# Fitting a helical minibinder to an Enterobacter photolyase-related protein

A surface that mixes hydrocarbon with charge asks two things of a binder: it must cover the nonpolar side chains closely, and it must give nearby polar groups partners that make up for displaced water. This site on a deoxyribodipyrimidine photo-lyase-related protein from Enterobacter posed that problem, with arginines bordering a largely nonpolar, helical patch. Every structure and binding effect described here came from computation, not experiment.

Target sequence, possibly a single domain: MTELRLILGDQLNPHHSWFDACNPNVIYVMLELRAETAYVLHHAQKVIAIFAAMRAFASALKEKGHRVRYVRLSDGSNRGALEDNLNALVAHYGADRVIWQEPDEWRLDTQLQAWANAASVETACVSSEHFFTHP

Starting 67-residue minibinder: SSERKEKMLKEVDEMFKDLLGEIEPIIREVLKERGYSEEEIEEILEEAREAAEEHKERMKEIILRSN

The two are predicted to dock like this:
Amino acid sequence: MTELRLILGDQLNPHHSWFDACNPNVIYVMLELRAETAYVLHHAQKVIAIFAAMRAFASALKEKGHRVRYVRLSDGSNRGALEDNLNALVAHYGADRVIWQEPDEWRLDTQLQAWANAASVETACVSSEHFFTHP
Amino acid sequence: SSERKEKMLKEVDEMFKDLLGEIEPIIREVLKERGYSEEEIEEILEEAREAAEEHKERMKEIILRSN
């Protein structure tokens, strides 16, 4: 009944088929993770740019009527790690499914697959649709 | 439309203020854990603030030129 859809920082595509229509059973989840700040040494500007783009994208989705759960770095509910946040959100919403788009990074793909193998809810990975539109 | 643009510009200002206020303490903590000096940390943070200002200005320019 309730489906969580995780949007990663490099998946800010407003033309993805996910966003074609509002669905009251879907909650889009976006997380600002402490682990991403670990790459800050020569990438602080990149982390800031990514989080700013994510906040703007979430605002645009909300303006169109989509349900969005955005977890900021400073939110008291932020558990820091991807897995801990997903587990908490599944419990909070009583979610039946968690879906994400194919990550571009092998590390993140491995992390999500490992989480899914241990998850108590249905999980799925769908296309990022990066190849459907050429700028 | 003038009122909508002004609201969007204010929202961009607030977003970057909020984001910097949230991320700078975390960046400082991470850099301290890795052995950076206070002087080095401040240099990295100042560069990040300058980059954020550039991104904010680009977002504002897009808003101002939209029709």
């Amino acid at each position: 009944m309730t489906e969580l859809r995780l949007i990663l920082g490099d998946q800010l595509n407003p033309h993805h088929s996910w966003f074609d229509a509002c669905n009251p059973n879907v909650i889009y989840v976006m997380l600002e993770l402490r682990a991403e700040t670990a790459y800050v040494l020569h990438h602080a500007q990149k982390v800031i740019a990514i989080f700013a783009a994510m906040r703007a994208f979430a605002s645009a989705l909300k303006e169109k009527g989509h349900r969005v759960r955005y977890v900021r770095l400073s939110d008291g509910s932020n558990r820091g790690a991807l897995e801990d946040n997903l587990n908490a959100l599944v419990a909070h919403y009583g979610a039946d499914r968690v879906i994400w788009q194919e990550p571009d990074e092998w590390r993140l793909d491995t992390q999500l697959q490992a989480w899914a193998n241990a998850a108590s809810v249905e999980t799925a990975c769908v296309s990022s649709e990066h190849f459907f539109t050429h700028p | 439309s003038s009122e909508r643009k002004e609201k969007m510009l204010k929202e961009v200002d607030e977003m970057f203020k909020d984001l910097l206020g949230e991320i700078e303490p975390i960046i400082r903590e991470v850099l301290k854990e890795r052995g950076y000096s206070e002087e080095e940390i401040e240099e990295i943070l100042e560069e990040a603030r300058e980059a954020a200002e550039e991104h904010k200005e680009r977002m504002k320019e897009i808003i101002l030129r939209s029709n």

In the starting model, the binder's first helix laid Leu19, Ile23 and Ile26 against a target patch that included Ile48, Phe51 and Leu73. Acidic side chains on that helix paired with target Arg34, Arg55 and Arg72. The binder's second helix touched target Gln45, Ala49 and Ala52.

All substitutions below were in the binder. Each step was built on the best design so far and compared with it.

## Step 1: L19W + A48D

L19W + A48D was expected to reduce affinity sharply, and the pair was dropped. Binder Leu19 had rested against target Ile48, Phe51, Ala52 and Arg55, while binder Ala48 grazed target Ala44, Gln45 and Ile48. The variant had no reliable pose. A bulky indole may have crowded the patch, or aspartate may have put charge too near hydrocarbon.

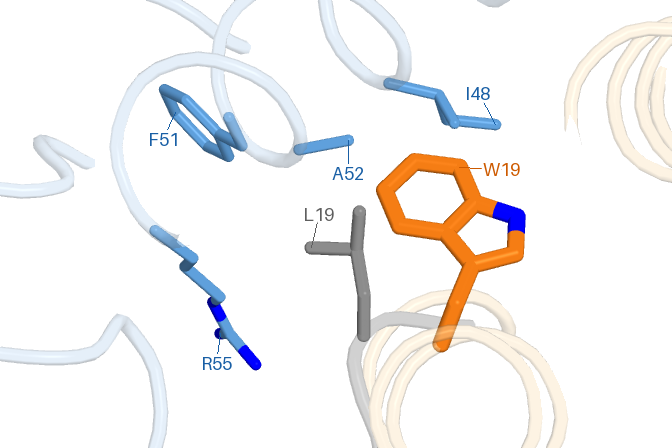
L19W laid onto the earlier pose, with the old side chain gray, the new one orange, and target Ile48, Phe51, Ala52 and Arg55 blue. In every panel, a dashed line is a polar contact in that particular model; only those that persist from model to model count as bonds in the text.

## Step 2: R4K + I23F + I26L

R4K + I23F + I26L left predicted affinity about the same and was not kept. Binder Lys4 lost the salt bridge to target Glu63. Binder Phe23 held target Val47 and Ile48 but traded Phe51 and Leu73 for Ala44. Binder Leu26 kept target Leu73 while releasing Arg34 and Thr37. This face apparently tolerated some nonpolar repacking.

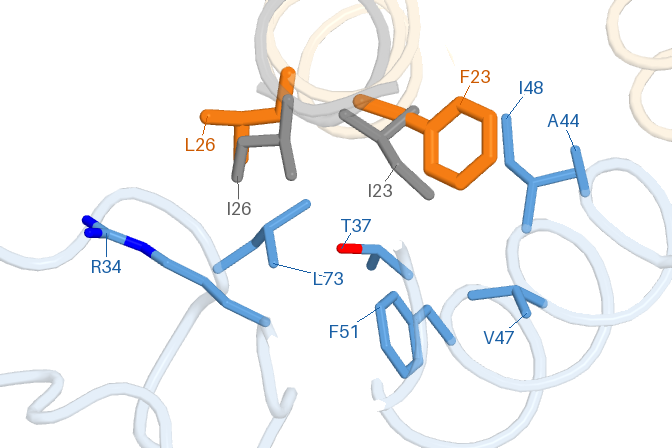
I23F and I26L beside target Thr37, Ala44, Val47, Ile48, Phe51 and Leu73.

## Step 3: R4I + E22I + L31I

By the model, R4I + E22I + L31I was far less likely to bind, and no dependable pose emerged. Binder Glu22 had bridged target Arg55 and Arg72 and hydrogen-bonded to Ser74, none of which an isoleucine side chain can do. That was a plausible cause, although binder residues 4 and 31, previously touching target Glu63 and Leu41 respectively, changed too.

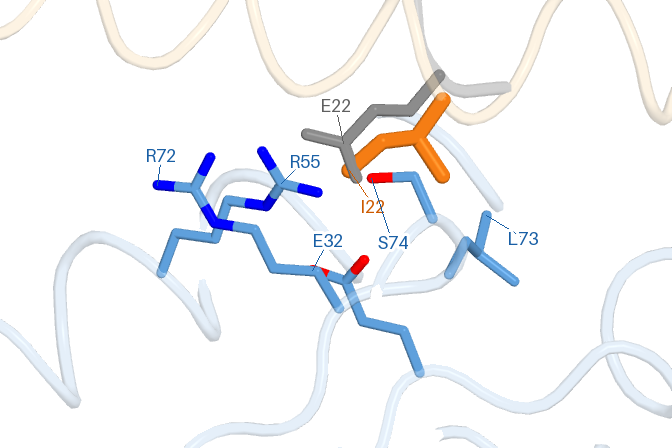
E22I laid onto the earlier pose near target Arg55, Arg72 and Ser74.

## Step 4: I26L + R34I

A large predicted loss of affinity followed I26L + R34I, with no trustworthy pose. Binder Arg34 had hydrogen-bonded to the backbone of target Ala38 and leaned on Leu41. Since I26L had been tolerated in step 2, suspicion fell on the shorter, nonpolar Ile34, though it was never tested alone.

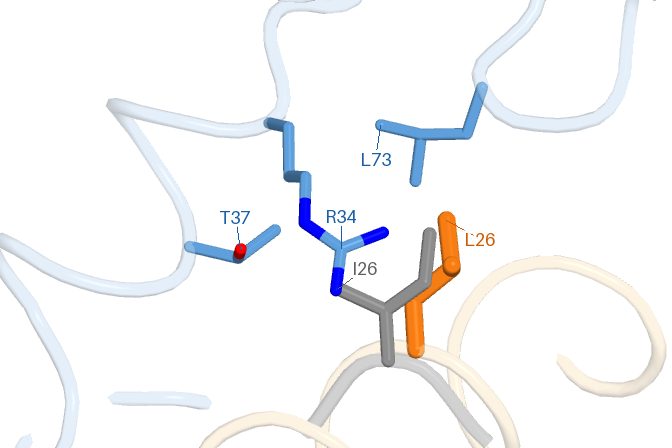
I26L with target Arg34, Thr37 and Leu73.

## Step 5: D18E + I44A

D18E + I44A was expected to enhance affinity greatly and became the best design so far. Binder Glu18 preserved the salt bridge to target Arg72. Binder Ala44 settled against target Leu41, where isoleucine had made no steady contact.

Elsewhere, binder Glu33 paired with target Arg34, binder Ala51 reached target Ile48, and binder Glu54 hydrogen-bonded to target Gln45. Binder Leu19 and Ile23 left target Ile48. The smaller residue 44 may have let the second helix sit closer, but the two substitutions were not separated.

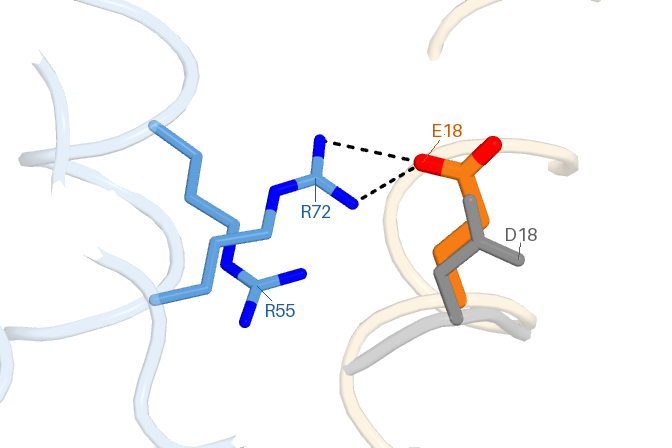
D18E beside target Arg55 and Arg72.

## Step 6: F16N + A52P + E54M

The model made F16N + A52P + E54M less likely to bind. Binder Asn16 only brushed target Ala52, which phenylalanine had covered, and binder Met54 lost the hydrogen bond to target Gln45. Binder Pro52 touched Gln45, but proline lacks the backbone NH a helix needs and may have distorted it. The pose shifted, and binder Glu18 parted from target Arg72.

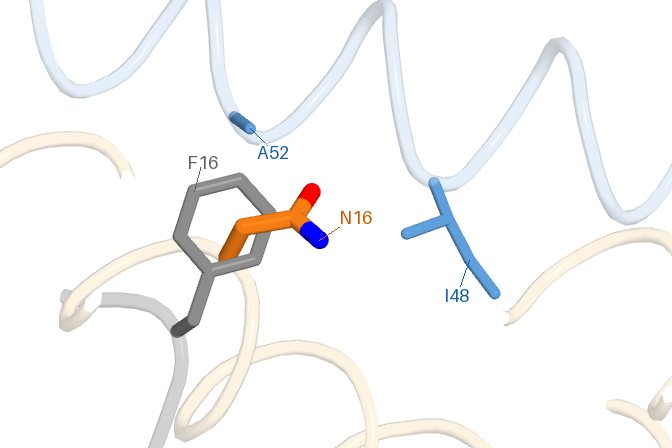
F16N near target Ile48 and Ala52.

## Step 7: A44M + R58E

With A44M + R58E, expected affinity fell steeply. Binder Met44 merely skimmed target Leu41 and His42, and binder residue 58 made no steady contact before or after. Two gains from step 5 vanished: binder Glu33 with target Arg34, and binder Ala51 with target Ile48. This fitted the idea that bulk at binder position 44 interfered with close seating.

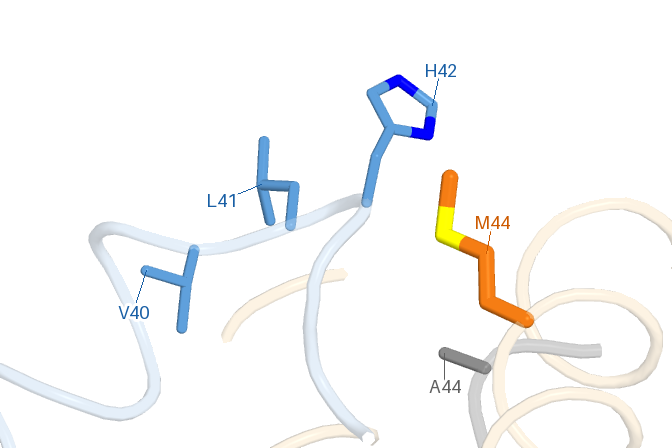
A44M beside target Val40, Leu41 and His42.

## Step 8: L19F + E22K + A52L

L19F + E22K + A52L was much less likely to bind, by the model, and could not be placed reliably. Binder Lys22 put positive charge where glutamate had paired with target Arg55 and Arg72, presumably causing repulsion. The other substitutions added bulk to binder residues that had faced target Phe51 and Ile48, so crowding was also possible.

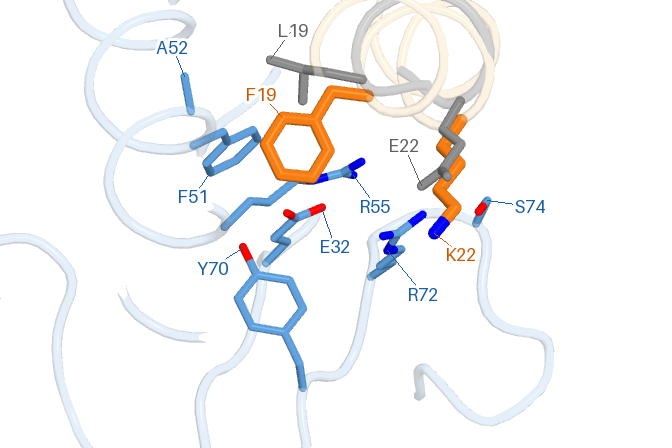
L19F and E22K laid onto the earlier pose near target Phe51, Ala52, Arg55 and Arg72.

## Step 9: A48Y + A51F

A48Y + A51F was expected to reduce affinity. Binder Tyr48 did gain packing, along with hydrogen bonds to the backbone of target Ala44 and Ile48. Binder Phe51 kept target Gln45 and Ile48 but lost Ala44. Farther away, binder Glu22 and Glu33 lost their bridges to target Arg72 and Arg34, respectively. The rings may have bought local contact at the expense of overall fit.

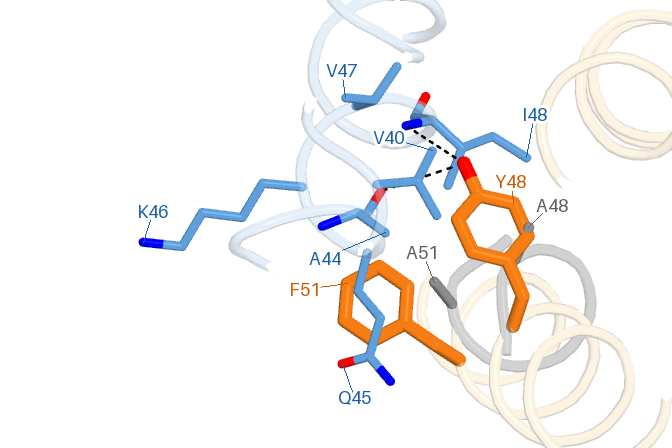
A48Y and A51F against target Ala44, Gln45 and Ile48.

## Step 10: E22D + I23V

Predicted affinity rose with E22D + I23V, which became the best design so far. Binder Asp22 retained the bonds to target Arg55, Arg72 and Ser74, and no longer sat close to target Glu32, a like charge. Binder Val23 still met target Phe51 and Leu73, and binder Ala48 now rested on target Ile48. Less repulsion, a snugger fit or both could explain the gain.

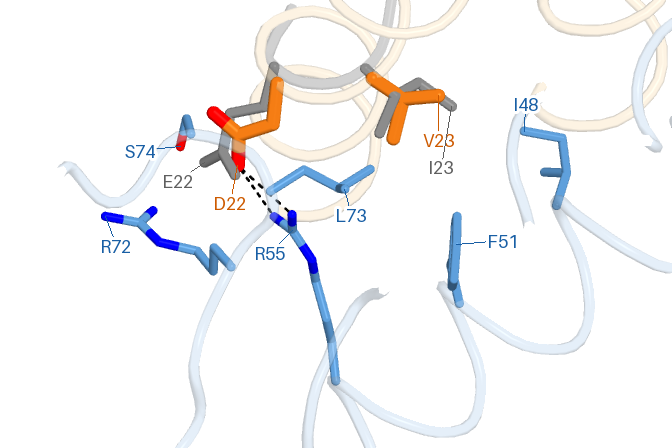
E22D and I23V with target Phe51, Arg55, Arg72, Leu73 and Ser74.

## Step 11: Y36K + A44V + E54H

Y36K + A44V + E54H lowered the modelled likelihood of binding. Binder Lys36 still touched target Leu41, but binder Val44 lost that contact and only grazed target Val40 and Ala44. Binder His54 gave up the hydrogen bond to target Gln45. Even valine may have been too large at binder position 44.

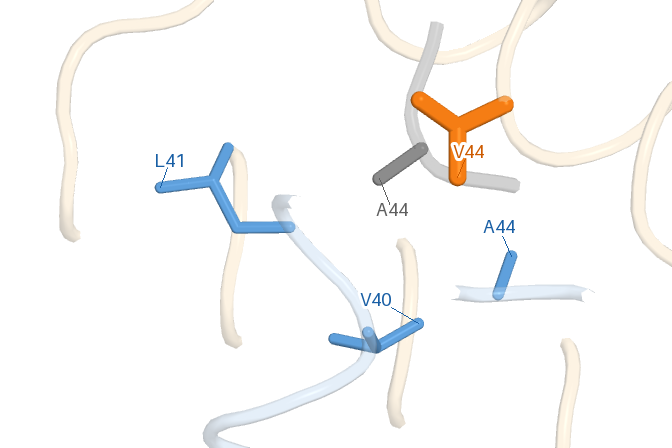
A44V near target Val40, Leu41 and Ala44.

## Step 12: V30I + H55V

V30I + H55V was expected to weaken affinity. Binder His55 had hydrogen-bonded to both the side chain and backbone of target Gln45, whereas valine offered only packing on target Ile48 and Ala49. Binder Ile30 exchanged target Ala38 for Thr37, and binder Val23 slipped off target Phe51 and Leu73. Losing histidine's polar anchoring was one likely contributor.

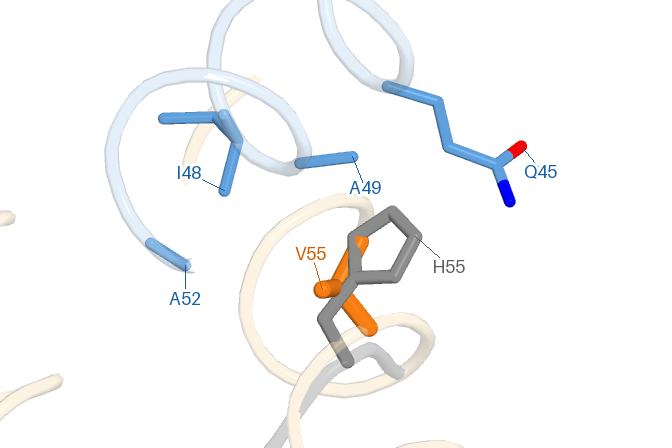
H55V beside target Gln45, Ile48 and Ala49.

## Step 13: I26V + A51G

By the model, I26V + A51G was less likely to bind. Binder Val26 kept target Thr37 and Leu73. Binder Gly51, however, scarcely touched the surface that alanine had covered at target Ala44, Gln45 and Ile48, and binder His55 lost its hydrogen bonds to target Gln45. Alanine's methyl group probably supplied both packing and helix stability.

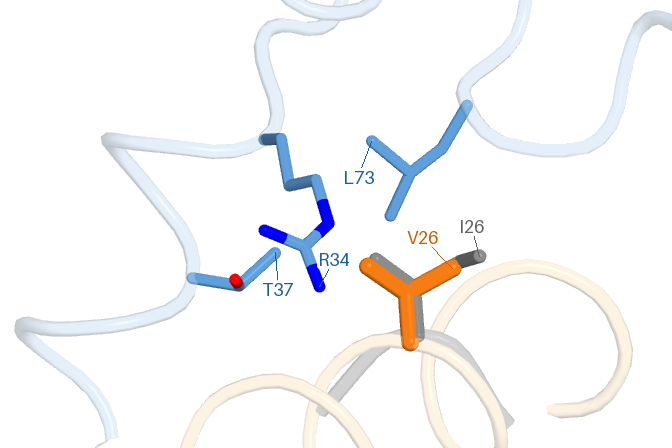
I26V with target Arg34, Thr37 and Leu73.

## Step 14: E33D + A51Y

E33D + A51Y was expected to reduce affinity substantially. Binder Asp33, one methylene shorter, no longer reached target Arg34. Binder Tyr51 lay on target Gln45 and Ala49, having left Ala44 and Ile48. Together with the phenylalanine and glycine variants, this suggested a space sized for alanine, though each had come with another substitution.

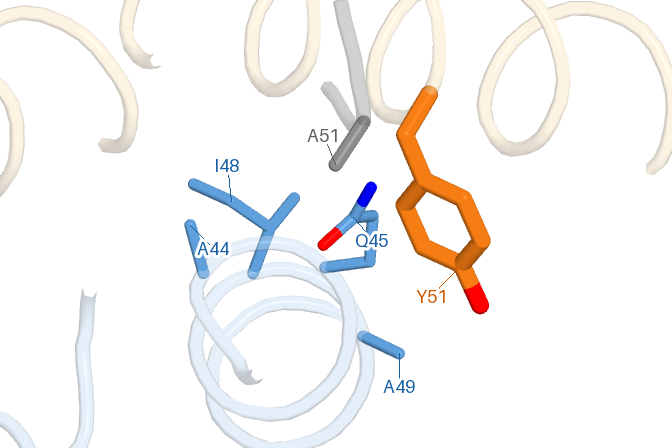
A51Y against target Ala44, Gln45, Ile48 and Ala49.

## Step 15: E29Q + A52W + H55L

E29Q + A52W + H55L made binding far less likely in the model, which found no convincing pose. Binder Gln29 lacked the charge that had paired with target Arg34, and binder Leu55 lacked histidine's polar groups for target Gln45. Binder Trp52 added a large ring where alanine had grazed target Ile48. Any of these could have contributed.

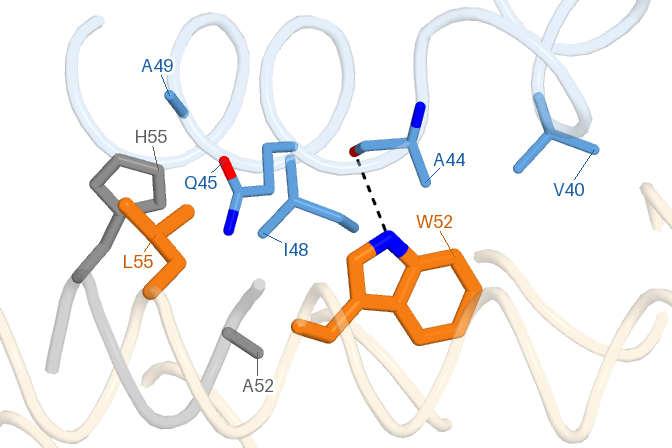
H55L and A52W with target Gln45, Ile48 and Ala49.

## Step 16: I27L + E47K

Expected affinity dropped markedly with I27L + E47K. Binder Leu27 kept target Thr37 but swapped Val40 for Ala44, and binder Lys47 lay against target Gln45, where glutamate had only skimmed Ala44. Binder Ala48 and Ala51 both lost target Ile48. The second helix may have been displaced, but the contacts did not fully explain so large a loss.

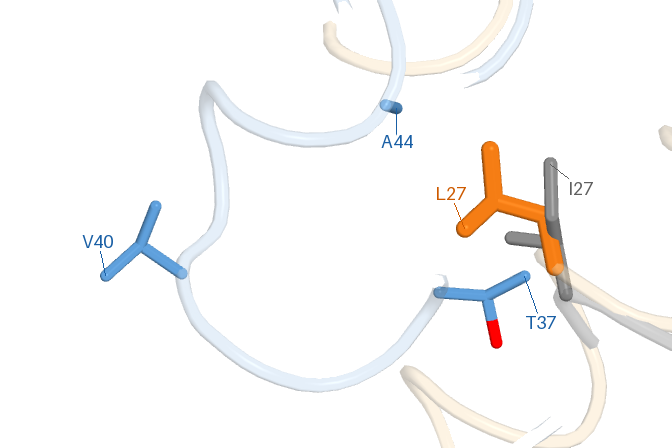
I27L near target Thr37, Val40 and Ala44.

## Step 17: E29K + E47H

E29K + E47H was predicted to reduce affinity. Binder Lys29 lost the salt bridge to target Arg34 and found no other steady partner. Binder residue 47 stayed at the fringe, brushing target Leu41 and Ala44. The charge reversal seemed the likelier cause.

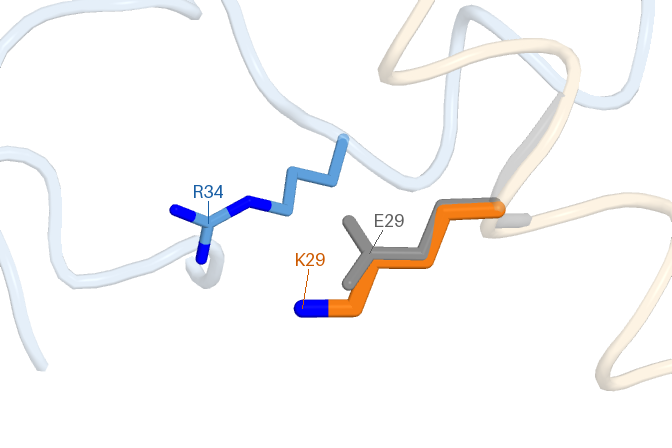
E29K beside target Arg34.

## Step 18: D22A + E29D + E54K

The variant carrying D22A + E29D + E54K was less likely to bind, by the model. Binder Ala22 lost the bonds to target Arg55, Arg72 and Ser74, although binder Glu18 took over Arg55 and Ser74, perhaps cushioning the loss. Binder Asp29 fell short of a salt bridge to target Arg34, suggesting that reach mattered as well as charge. Binder Lys54 lost target Gln45.

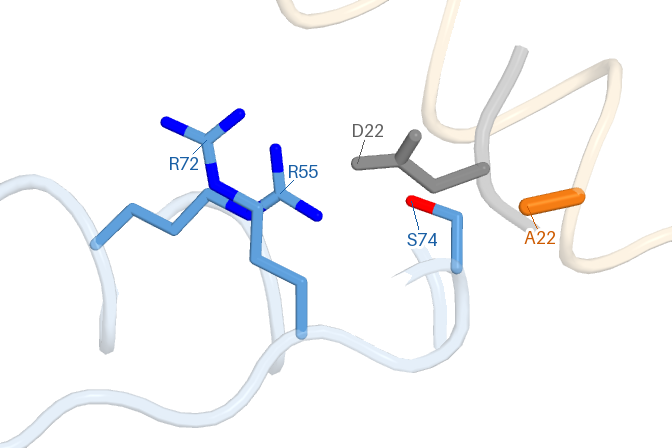
D22A with target Arg55, Arg72 and Ser74.

## Step 19: R4A + E47N + E54I

R4A + E47N + E54I was expected to enhance affinity and was kept. Binder Asn47 hydrogen-bonded to the backbone of target Leu41, which suits a short side-chain amide. Nearby, binder Leu31, Glu43 and Ala44 gained packing on target Ala38, Leu41 and Val40, respectively.

Binder residue 4 had no steady contact before or after. Binder Ile54 gave up the hydrogen bond to target Gln45, so that bond appeared dispensable. The tighter fit around target Leu41 was a plausible source of the gain, though no substitution was isolated.

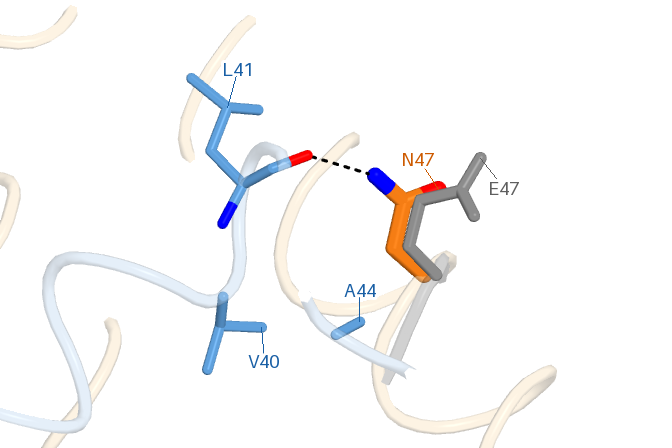
E47N beside target Val40, Leu41 and Ala44.

## The resulting design

The best design overall came from step 19 and carried R4A + D18E + E22D + I23V + I44A + E47N + E54I. Its interface was modelled with confidence, and it was expected to have much higher affinity than the start.

Final sequence: SSEAKEKMLKEVDEMFKELLGDVEPIIREVLKERGYSEEEIEEALENAREAAEIHKERMKEIILRSN

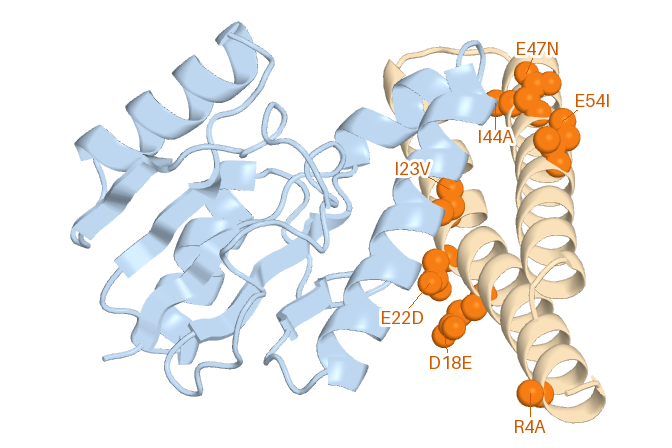
The final complex, with the target pale blue, the binder pale orange, and side chains that differ from the start shown as orange spheres.

## What this target wants from a binder

The predictions favored acids of suitable length opposite the target's arginines. Binder Asp22 served target Arg55, Arg72 and Ser74, with binder Glu18 also on Arg72. Binder Glu29 and Glu33 reached target Arg34 where aspartates did not.

Between these charges, they favored medium-sized aliphatic residues: binder Leu19, Val23 and Ile26 over target Phe51 and Leu73, and binder Ile27 on target Thr37 and Val40. On the second helix, binder Ala44, Ala48 and Ala51 allowed a close fit along target Val40 to Ile48. That stretch was flanked by hydrogen bonds from binder Asn47 to the backbone of target Leu41 and from binder His55 to target Gln45.

In the binder, the predictions argued against removing or reversing the charge at 22 or 29, placing aromatics at 19, enlarging the alanines at 44, 48, 51 or 52, using glycine at 51, and making 55 nonpolar. Because substitutions always came in groups, these preferences remained inferences, best supported where several variants agreed.